Stepwise redesign of a minibinder against an SprT-like protein

A histidine sits in the middle of this site, on a helix that also presents an isoleucine, a leucine, an arginine and a glycine. The target is an SprT-like domain-containing protein from Alphaproteobacteria, possibly a single domain of it, and the binder is a 72-residue miniprotein. All structures and outcomes here are computed predictions, and none is an experimental measurement.

Target sequence: MDSLSTVVASLFVWISSHLYVVNVDYKEPNYQPEIKFMSHKELSKIACEKPCPVIGWYPTENQIEGKEILYMIKGADPINDLCIRTILLHELVHFWQDYNNAFENPDDSKKVVFTRREQQAHILEHLYRGQQYDKYRNENGKEYSPKCCKQIAFGRCVNNPGWIKKYIKE

Starting design: KLTKEQKLAIAKLIARTIAEDVEAAQEDGDDEDYDLDGVKVEKRESKEDGKKSVSIILTNEDGEKVEESTIP

This is the structural model for those sequences.
């Protein structure tokens, strides 16, 4: 994988071929979101009310008119780091949901909408990561140690606090 | 149009991935619930005698528990 745009395109193909897992018929977006890398301090301001360990974030409520932006923490490398790439995939699922107007029921509470959107993204994220673990082990014969952060909310890492510290510097 | 068998196979891979993430962690994560068209994957923290454990539970479409792993 040589460029960010190439990585996103490959993840689009993967999402498209795995929509059957979540039983939806989303149309594949015909464009990619802008991906913006920000310092931890800047990203925390727009994503959280207080400093938070956010790695990646696709905000549906903060879209600029005519523009969709996916935010990632500065220094993250989705091209070469599987963990970062799984976070990118998770946020790209939100871009697909937004492109397809998914979960737009005006009578649903914000909590219900958030929960269903996140569950779908997590299902696909876990499947992708599991497949990548299997592929790596099958090709290399190595035990792959998952130091990846699970995307719980705003890309927070719960598996290895030291892992996230390399991105959270003041 | 996934068969029951296909749904279960996908759910098993997801459950295994969650278990591997838990085994690598220094601390427990939050509870989780996923529903793959009736097949459920649950992650639950439990404390007995001051010791924490995490269970990953797979329930089929008929509501039967078909797999449970506990970590440690």
């Amino acid at each position: 994988m040589d460029s960010l745009s190439t990585v996103v395109a490959s993840l689009f193909v993967w999402i498209s071929s795995h929509l059957y897992v979540v039983n939806v018929d989303y149309k594949e977006p015909n464009y990619q979101p802008e991906i913006k890398f920000m310092s931890h301090k800047e990203l925390s301001k727009i994503a959280c009310e207080k400093p938070c360990p956010v790695i990646g974030w696709y905000p549906t409520e903060n879209q600029i008119e005519g523009k969709e932006i996916l935010y990632m923490i500065k220094g993250a490398d989705p091209i070469n780091d599987l963990c970062i790439r799984t976070i990118l995939l998770h946020e790209l699922v939100h871009f697909w949901q937004d492109y397809n107007n998914a979960f737009e029921n005006p009578d649903d509470s914000k909590k219900v909408v958030f929960t269903r959107r996140e569950q779908q993204a997590h299902i696909l994220e876990h499947l992708y990561r599991g497949q990548q673990y299997d592929k790596y082990r099958n090709e290399n014969g190595k035990e792959y140690s998952p130091k990846c952060c699970k995307q719980i909310a705003f890309g927070r890492c719960v598996n290895n606090p030291g892992w996230i510290k390399k991105y959270i510097k003041e | 149009k996934l068969t029951k068998e296909q749904k279960l196979a996908i759910a098993k891979l997801i459950a295994r991935t969650i278990a591997e993430d838990v085994e690598a962690a220094q601390e427990d994560g939050d509870d989780e619930d996923y529903d793959l068209d009736g097949v459920k994957v649950e992650k639950r923290e439990s404390k007995e005698d001051g010791k924490k454990s995490v269970s990953i539970i797979l329930t089929n479409e008929d509501g039967e528990k078909v797999e449970e792993s506990t970590i440690p």

The histidine is the target's His126. The binder's first helix meets it through Ile14, Thr17 and Ile18, and its first strand adds Tyr34. Residues numbered above 100 belong to the target; lower numbers belong to the binder unless marked otherwise. Each step makes several replacements in the current lead, the best design so far, and is compared with it.

Step 1. Glu20 to Phe, Asp33 to Val and Glu45 to Asn are favored by the calculation and carried forward. On the first helix, position 20 trades a salt bridge with Arg137 for packing against Tyr133 and Glu143. Val33 keeps the first strand's backbone hydrogen bond to Gln119, and position 45, on the second strand, has no lasting contact. Lys43 also ceases to sit near the like-charged Lys150. An aromatic ring against Tyr133 is a plausible source of the gain, though it is not tested alone.

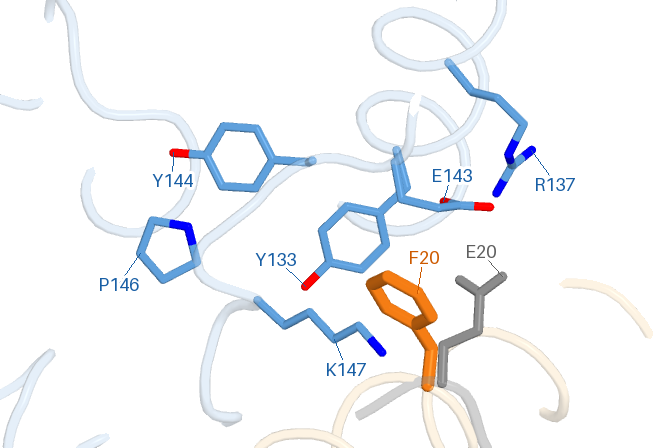
Glu20 to Phe, with the old side chain gray, the new one orange and target residues, including Tyr133, Arg137, Glu143 and Pro146, blue. Throughout, dashed lines are the polar contacts of just the one model drawn; the text counts only contacts that most of the models share.

Step 2. With Leu13 to Lys, Gln26 to Lys, Asp30 to Glu and Lys43 to Val, predicted affinity rises, and this design becomes the current lead. Helix residue 13 still lies against Leu127 but leaves Gly130, and the other three positions make no persistent contact before or after. Asp21 gains packing with Tyr133, while Arg16 loses its salt bridge to Asp134. These contacts do not readily explain the improvement.

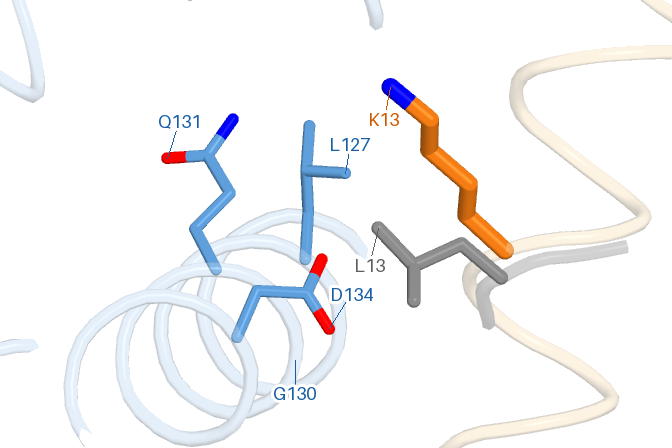
Leu13 to Lys beside the target's Leu127, Gly130, Gln131 and Asp134.

Step 3. The design with Lys12 to Arg and Glu27 to Tyr is predicted to bind more tightly, and both replacements are kept. Helix position 12 stays out of the interface. Loop residue 27 gives up packing against Lys150 and only grazes Arg156, while Ile10 gains contact with the target's Tyr20. The cause of the gain is unclear. In the model of this new lead, Lys13 also reaches Gly130 and forms a salt bridge with Asp134.

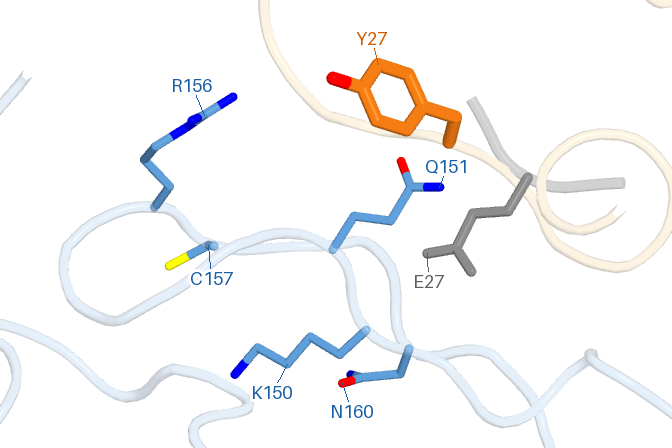
Glu27 to Tyr with the target's Lys150, Arg156 and Cys157.

Step 4. Tyr27 to Leu, Asp28 to Asn, Glu32 to Asp and Leu36 to Ala make predicted affinity fall sharply, so the current lead stands. The binder shifts, with loop residues Leu27 against Asn159 and Asn28 brushing Gly155 and Arg156. On the strand, Asp32 lacks the glutamate's salt bridge to Arg156, and Ala36 scarcely reaches Ile123, which leucine covers. Shortening these two side chains probably costs more than the loop recovers.

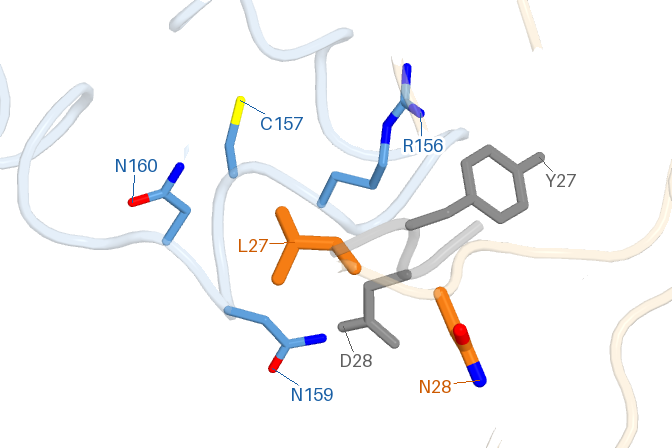
Asp28 to Asn and Tyr27 to Leu near the target's Arg156, Cys157 and Asn159, with the old binder laid onto the new pose.

Step 5. Leu2 to Phe and Phe20 to Tyr leave predicted affinity about the same, and neither is adopted. Phe2, in the N-terminal loop, touches the target's Val21 as well as the target's Tyr20. The binder's new Tyr20 keeps Tyr133 and Pro146, exchanging contact with Glu143 for a hydrogen bond to the Tyr144 backbone. Either ring seems to suit this patch.

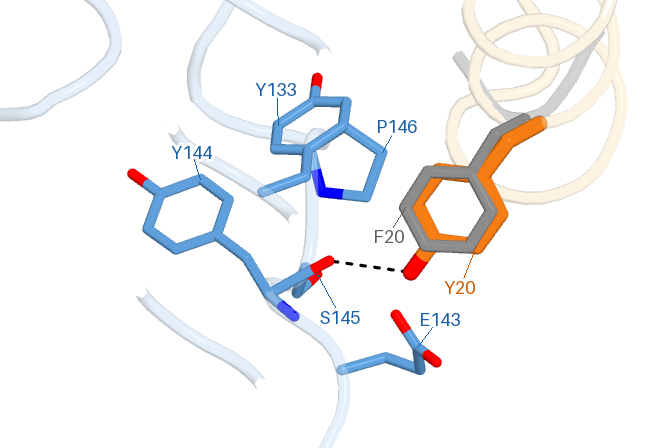
Phe20 to Tyr among the target's Tyr133, Glu143, Tyr144 and Pro146.

Step 6. Phe20 to Glu, Tyr27 to Glu, Tyr34 to Glu and Leu36 to Asp are strongly disfavored by the calculation and set aside. Glu20 regains the Arg137 salt bridge at the expense of the ring's packing, and the other three acids find no stable partner. The strand thus loses its packing on His122, Ile123 and His126, and the binder moves. Carboxylates are costly to strip of water, which likely makes them poor cover for this surface.

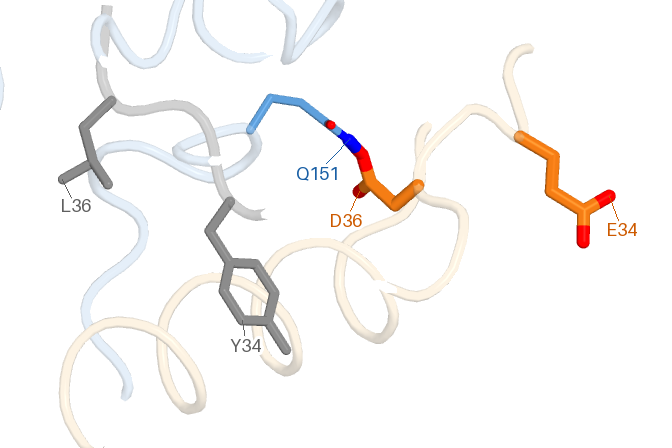
Tyr34 to Glu and Leu36 to Asp with the target's Gln151, the old binder overlaid on the new pose.

Step 7. With Thr17 to Tyr, Ala24 to Trp, Lys26 to Asp and Leu36 to Trp, the design is predicted to bind far more weakly and is dropped. Tyr17 hydrogen-bonds to Asp134 but abandons Arg129 and Tyr133. Residue 24 moves from Pro146 to Lys147, residue 26 moves from Asn159 to Val158, and Trp36 adds a hydrogen bond to the backbone of the target's Val21. The binder is displaced, and Ile14 leaves His126. Three large rings may be more than this close fit allows.

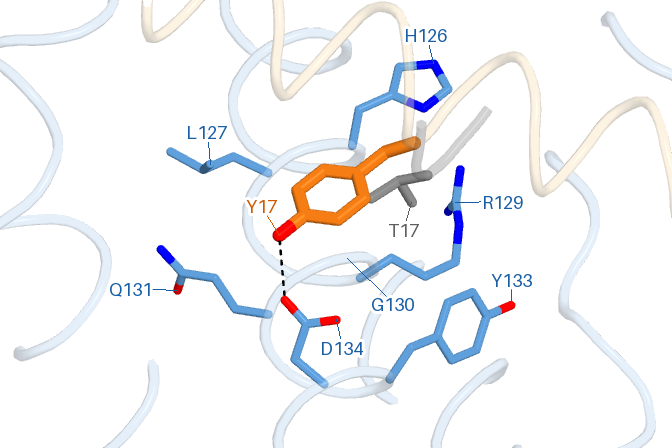
Thr17 to Tyr against the target's Leu127, Arg129, Gly130, Tyr133 and Asp134.

Step 8. Thr17 to Ile and Asp35 to Leu bring a steep fall in predicted affinity and are not kept. Threonine lies over Arg129, Gly130 and Tyr133, whereas isoleucine settles on His126 and Leu127. In the shifted arrangement Leu35 makes a backbone hydrogen bond to Gln119, but Leu2 and Ile10 come off the target's Tyr20 and Val21 patch. Gly130 lets a helix approach closely, so a small residue at 17 may be needed to keep the register.

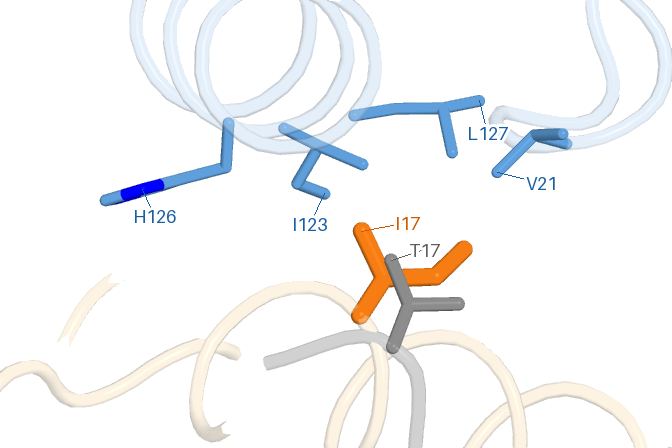
Thr17 to Ile near the target's Ile123, His126 and Leu127, with the old binder superposed on the new pose.

Step 9. Ala24 to Tyr, Asp28 to Lys, Glu30 to Asn and Leu36 to Phe are heavily disfavored by the calculation, leaving the current lead in place. Tyr24 and Phe36 retain their predecessors' partners, Pro146 and Ile123. In the loop, Lys28 loses a faint contact with Cys157, and Asn30 rests more fully on Arg156. Such small changes do not account for so large a loss.

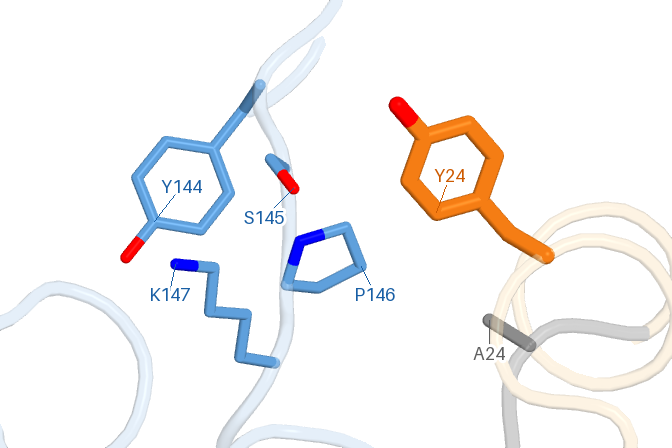
Ala24 to Tyr beside the target loop from Tyr144 to Lys147.

Step 10. For Phe20 to Glu, Lys26 to Gln, Tyr27 to Glu and Tyr34 to Glu, predicted affinity falls, and the set is discarded. Glu20 pairs with Arg137 and Lys147 but lies near the like-charged Glu143. Glu34 holds His122 and His126 and pairs with Lys150, yet loses Ile123. Both loop residues only skim the target, and the binder shifts. The new salt bridges apparently do not make up for two aromatic rings.

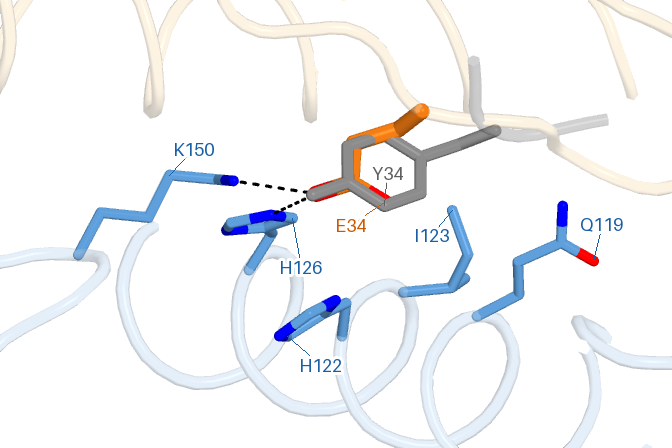
Tyr34 to Glu with the target's His122, Ile123, His126 and Lys150.

Step 11. Phe20 to Glu with Tyr34 to Asp is predicted to bind much more weakly and goes no further. Glu20 merely brushes Lys147, and Asp34 keeps Ile123 but neither histidine. As the binder moves, Ala24 also leaves Pro146. With only these two residues replaced, the result supports the value of the aromatic pair, without showing which matters more.

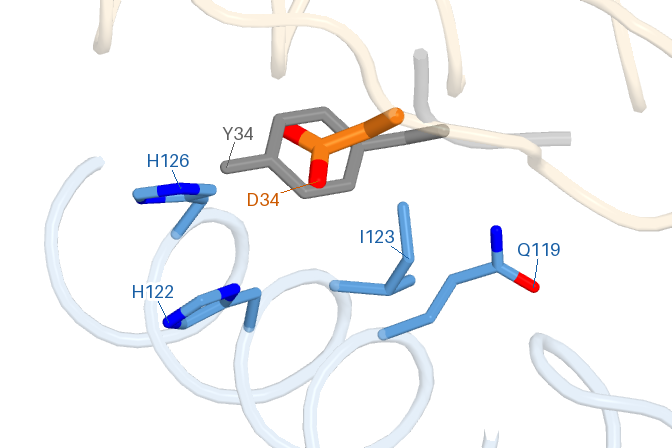
Tyr34 to Asp facing the target's Gln119, His122, Ile123 and His126.

Step 12. Lys13 to Leu, Ile18 to Val, Lys26 to Tyr and Val33 to Ala lower predicted affinity greatly, and the current lead is unchanged. Leu13 keeps Leu127 and Gly130 but cannot pair with Asp134, and Tyr26 has a looser hold on Asn159. Val18 still meets His126, and Ala33 preserves the backbone bond to Gln119. The lost salt bridge and smaller side chains may contribute, but the contacts explain the size of the drop poorly.

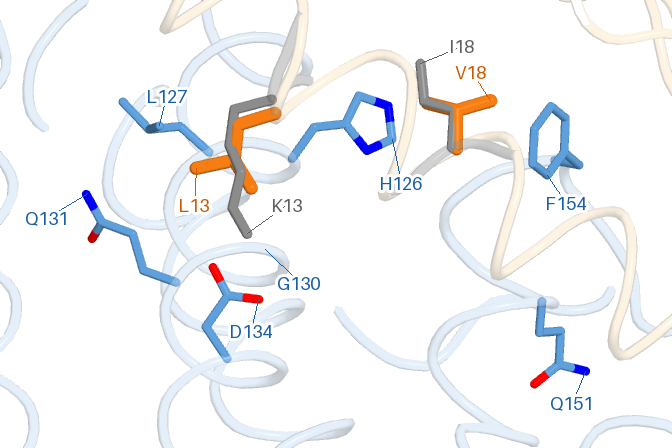
Lys13 to Leu and Ile18 to Val along the target's His126, Leu127, Gly130 and Asp134.

Step 13. The combination of Ile14 to Leu, Ala24 to Ile, Ala25 to Met and Tyr27 to Trp is strongly disfavored by the calculation and rejected. Leu14 and Ile24 keep the same partners, Met25 spreads from Lys147 onto Pro146, Cys149 and Lys150, and Trp27 reaches Phe154. The loss comes despite added contact. Crowding at the end of the binder's helix is one possible cause.

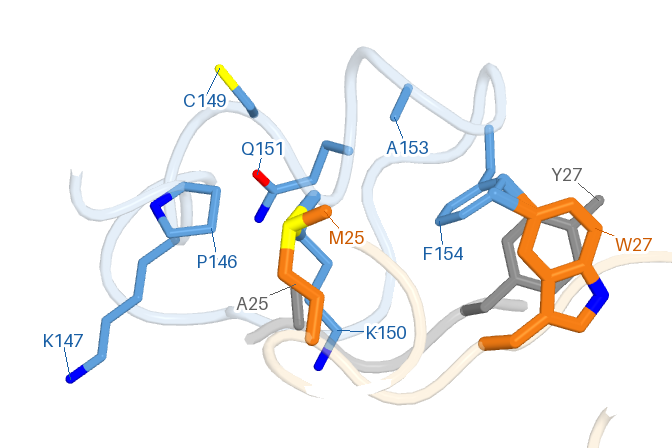
Ala25 to Met and Tyr27 to Trp with the target's Pro146, Lys147, Cys149, Lys150 and Phe154.

Step 14. After Asp21 to Ser and Gly29 to Ala, predicted affinity falls a long way, and neither replacement is retained. Asp21 forms a salt bridge with Arg129 and both packs against and hydrogen-bonds to Tyr133; serine does none of this and just grazes Lys150. The binder shifts, taking Thr17 off Gly130 and Tyr133. Asp21 looks like a polar anchor, although replacing the flexible loop glycine, which lightly touches Arg156, could also hurt.

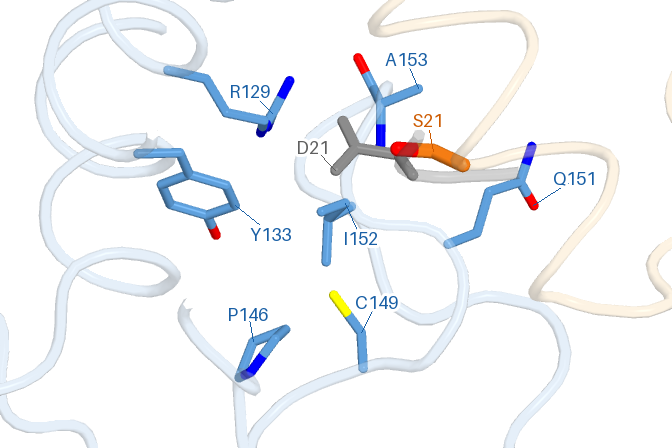
Asp21 to Ser near the target's Arg129, Tyr133 and Pro146.

Step 15. A design bearing Lys13 to Gln, Asp28 to Met and Glu32 to Trp is predicted to bind far more weakly and is set aside. Gln13 touches only Gly130, while Met28 and Trp32 make no lasting contact. The salt bridges from position 13 to Asp134 and from 32 to Arg156 both disappear, a likely cost. Arg16 picks up Asp134 in the altered pose, evidently without compensating.

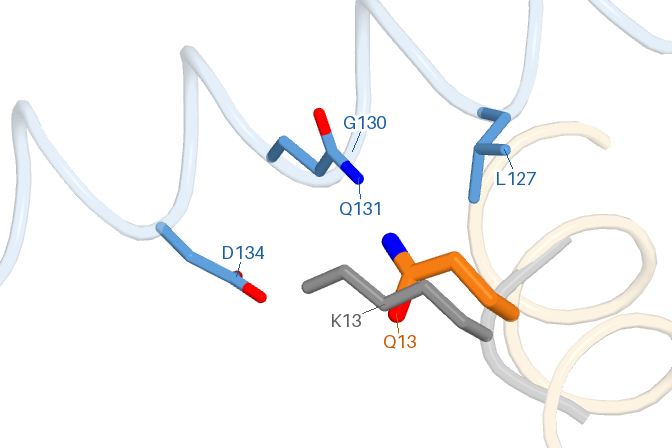
Lys13 to Gln beside the target's Leu127, Gly130, Gln131 and Asp134.

Step 16. Lys13 to Tyr and Ile18 to Asn are sharply disfavored by the calculation, so the current lead stays. Tyr13 replaces the salt bridge with broader packing and hydrogen bonds to Asp134 and the backbone of Gly130 and Gln131. Asn18 turns nonpolar contact with His126 into a hydrogen bond. Ile14 loses Leu127, and Ile10 loses the target's Tyr20. Hydrogen bonds must compete with water, and these may not repay the packing and charge pairing given up.

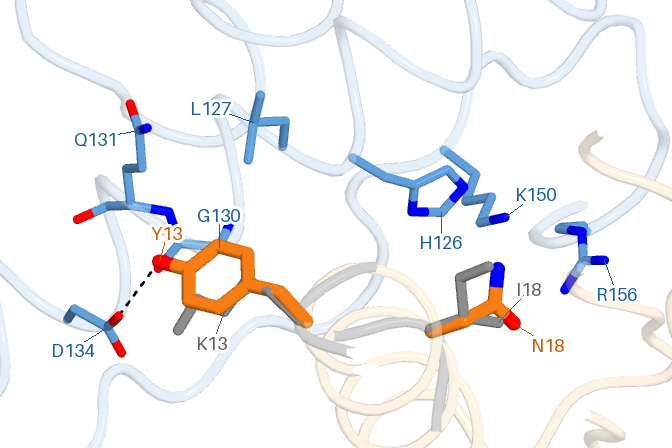
Lys13 to Tyr and Ile18 to Asn with the target's His126, Leu127, Gly130, Gln131 and Asp134.

Step 17. With Lys13 to His and Glu32 to Asp, predicted affinity falls, and the pair is dropped. His13 lies against Gly130 and Gln131 and hydrogen-bonds to Asp134, but leaves Leu127. Asp32 loses Arg156, as in step 4, and only brushes His122. Its charge is unchanged, which suggests that reach matters at this position.

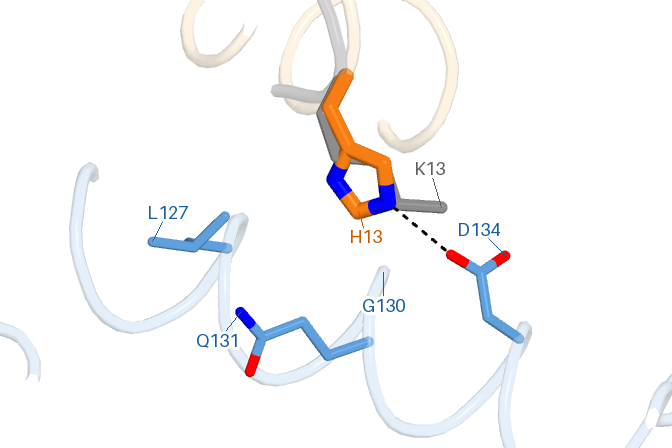
Lys13 to His among the target's Leu127, Gly130, Gln131 and Asp134.

Step 18. Lys13 to Tyr, Ile14 to Leu, Ile18 to Gln and Phe20 to Leu give a design predicted to bind much more weakly, which is not adopted. Tyr13 repeats its network from step 16, and Leu14 keeps His126 and Leu127. Gln18 swaps packing on His126 for a hydrogen bond, and Leu20 holds Tyr133 but not Glu143 or Pro146. Thinner nonpolar contact at 18 and 20 plausibly adds to the loss of the Asp134 salt bridge.

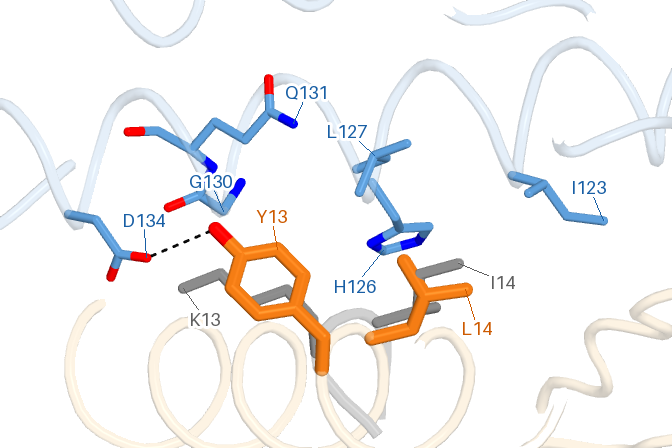
Lys13 to Tyr and Ile14 to Leu along the target's Ile123, His126, Leu127, Gly130 and Asp134.

The best design overall is the one from step 3, which the calculation favors far above the start and models with a confident interface. It carries Lys12 to Arg, Leu13 to Lys, Glu20 to Phe, Gln26 to Lys, Glu27 to Tyr, Asp30 to Glu, Asp33 to Val, Lys43 to Val and Glu45 to Asn.

Final design: KLTKEQKLAIARKIARTIAFDVEAAKYDGEDEVYDLDGVKVEVRNSKEDGKKSVSIILTNEDGEKVEESTIP

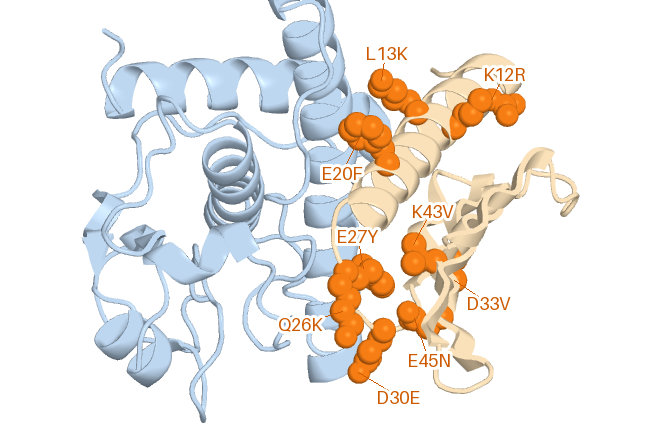
The final complex, with the target pale blue, the binder pale orange and side chains that differ from the start as orange spheres.

Because every step changes several residues, the preferences at single positions are inferences. The predictions favor a helix and a strand that together cover His126 and its neighbors Ile123 and Leu127, using isoleucines at 14 and 18, an aromatic Tyr34 and a medium-sized Leu36. Leu2 and Ile10 extend this cover to the target's Tyr20 and Val21 patch, and the backbone of residue 33 bonds to Gln119. Further along the helix, they favor a small threonine at 17 over Gly130, and Phe or Tyr at 20 against Tyr133 and Pro146.

Around that core, the favored charges have a partner within reach: Asp21 with Arg129, Lys13 with Asp134 and Glu32 with Arg156. The predictions argue against acids at 20, 34 and 36, polar amides at 18, larger side chains at 17 and 24, and shorter ones at 32 and 36. They favor preserving the close fit and its salt bridges over adding bulk or hydrogen bonds at their expense.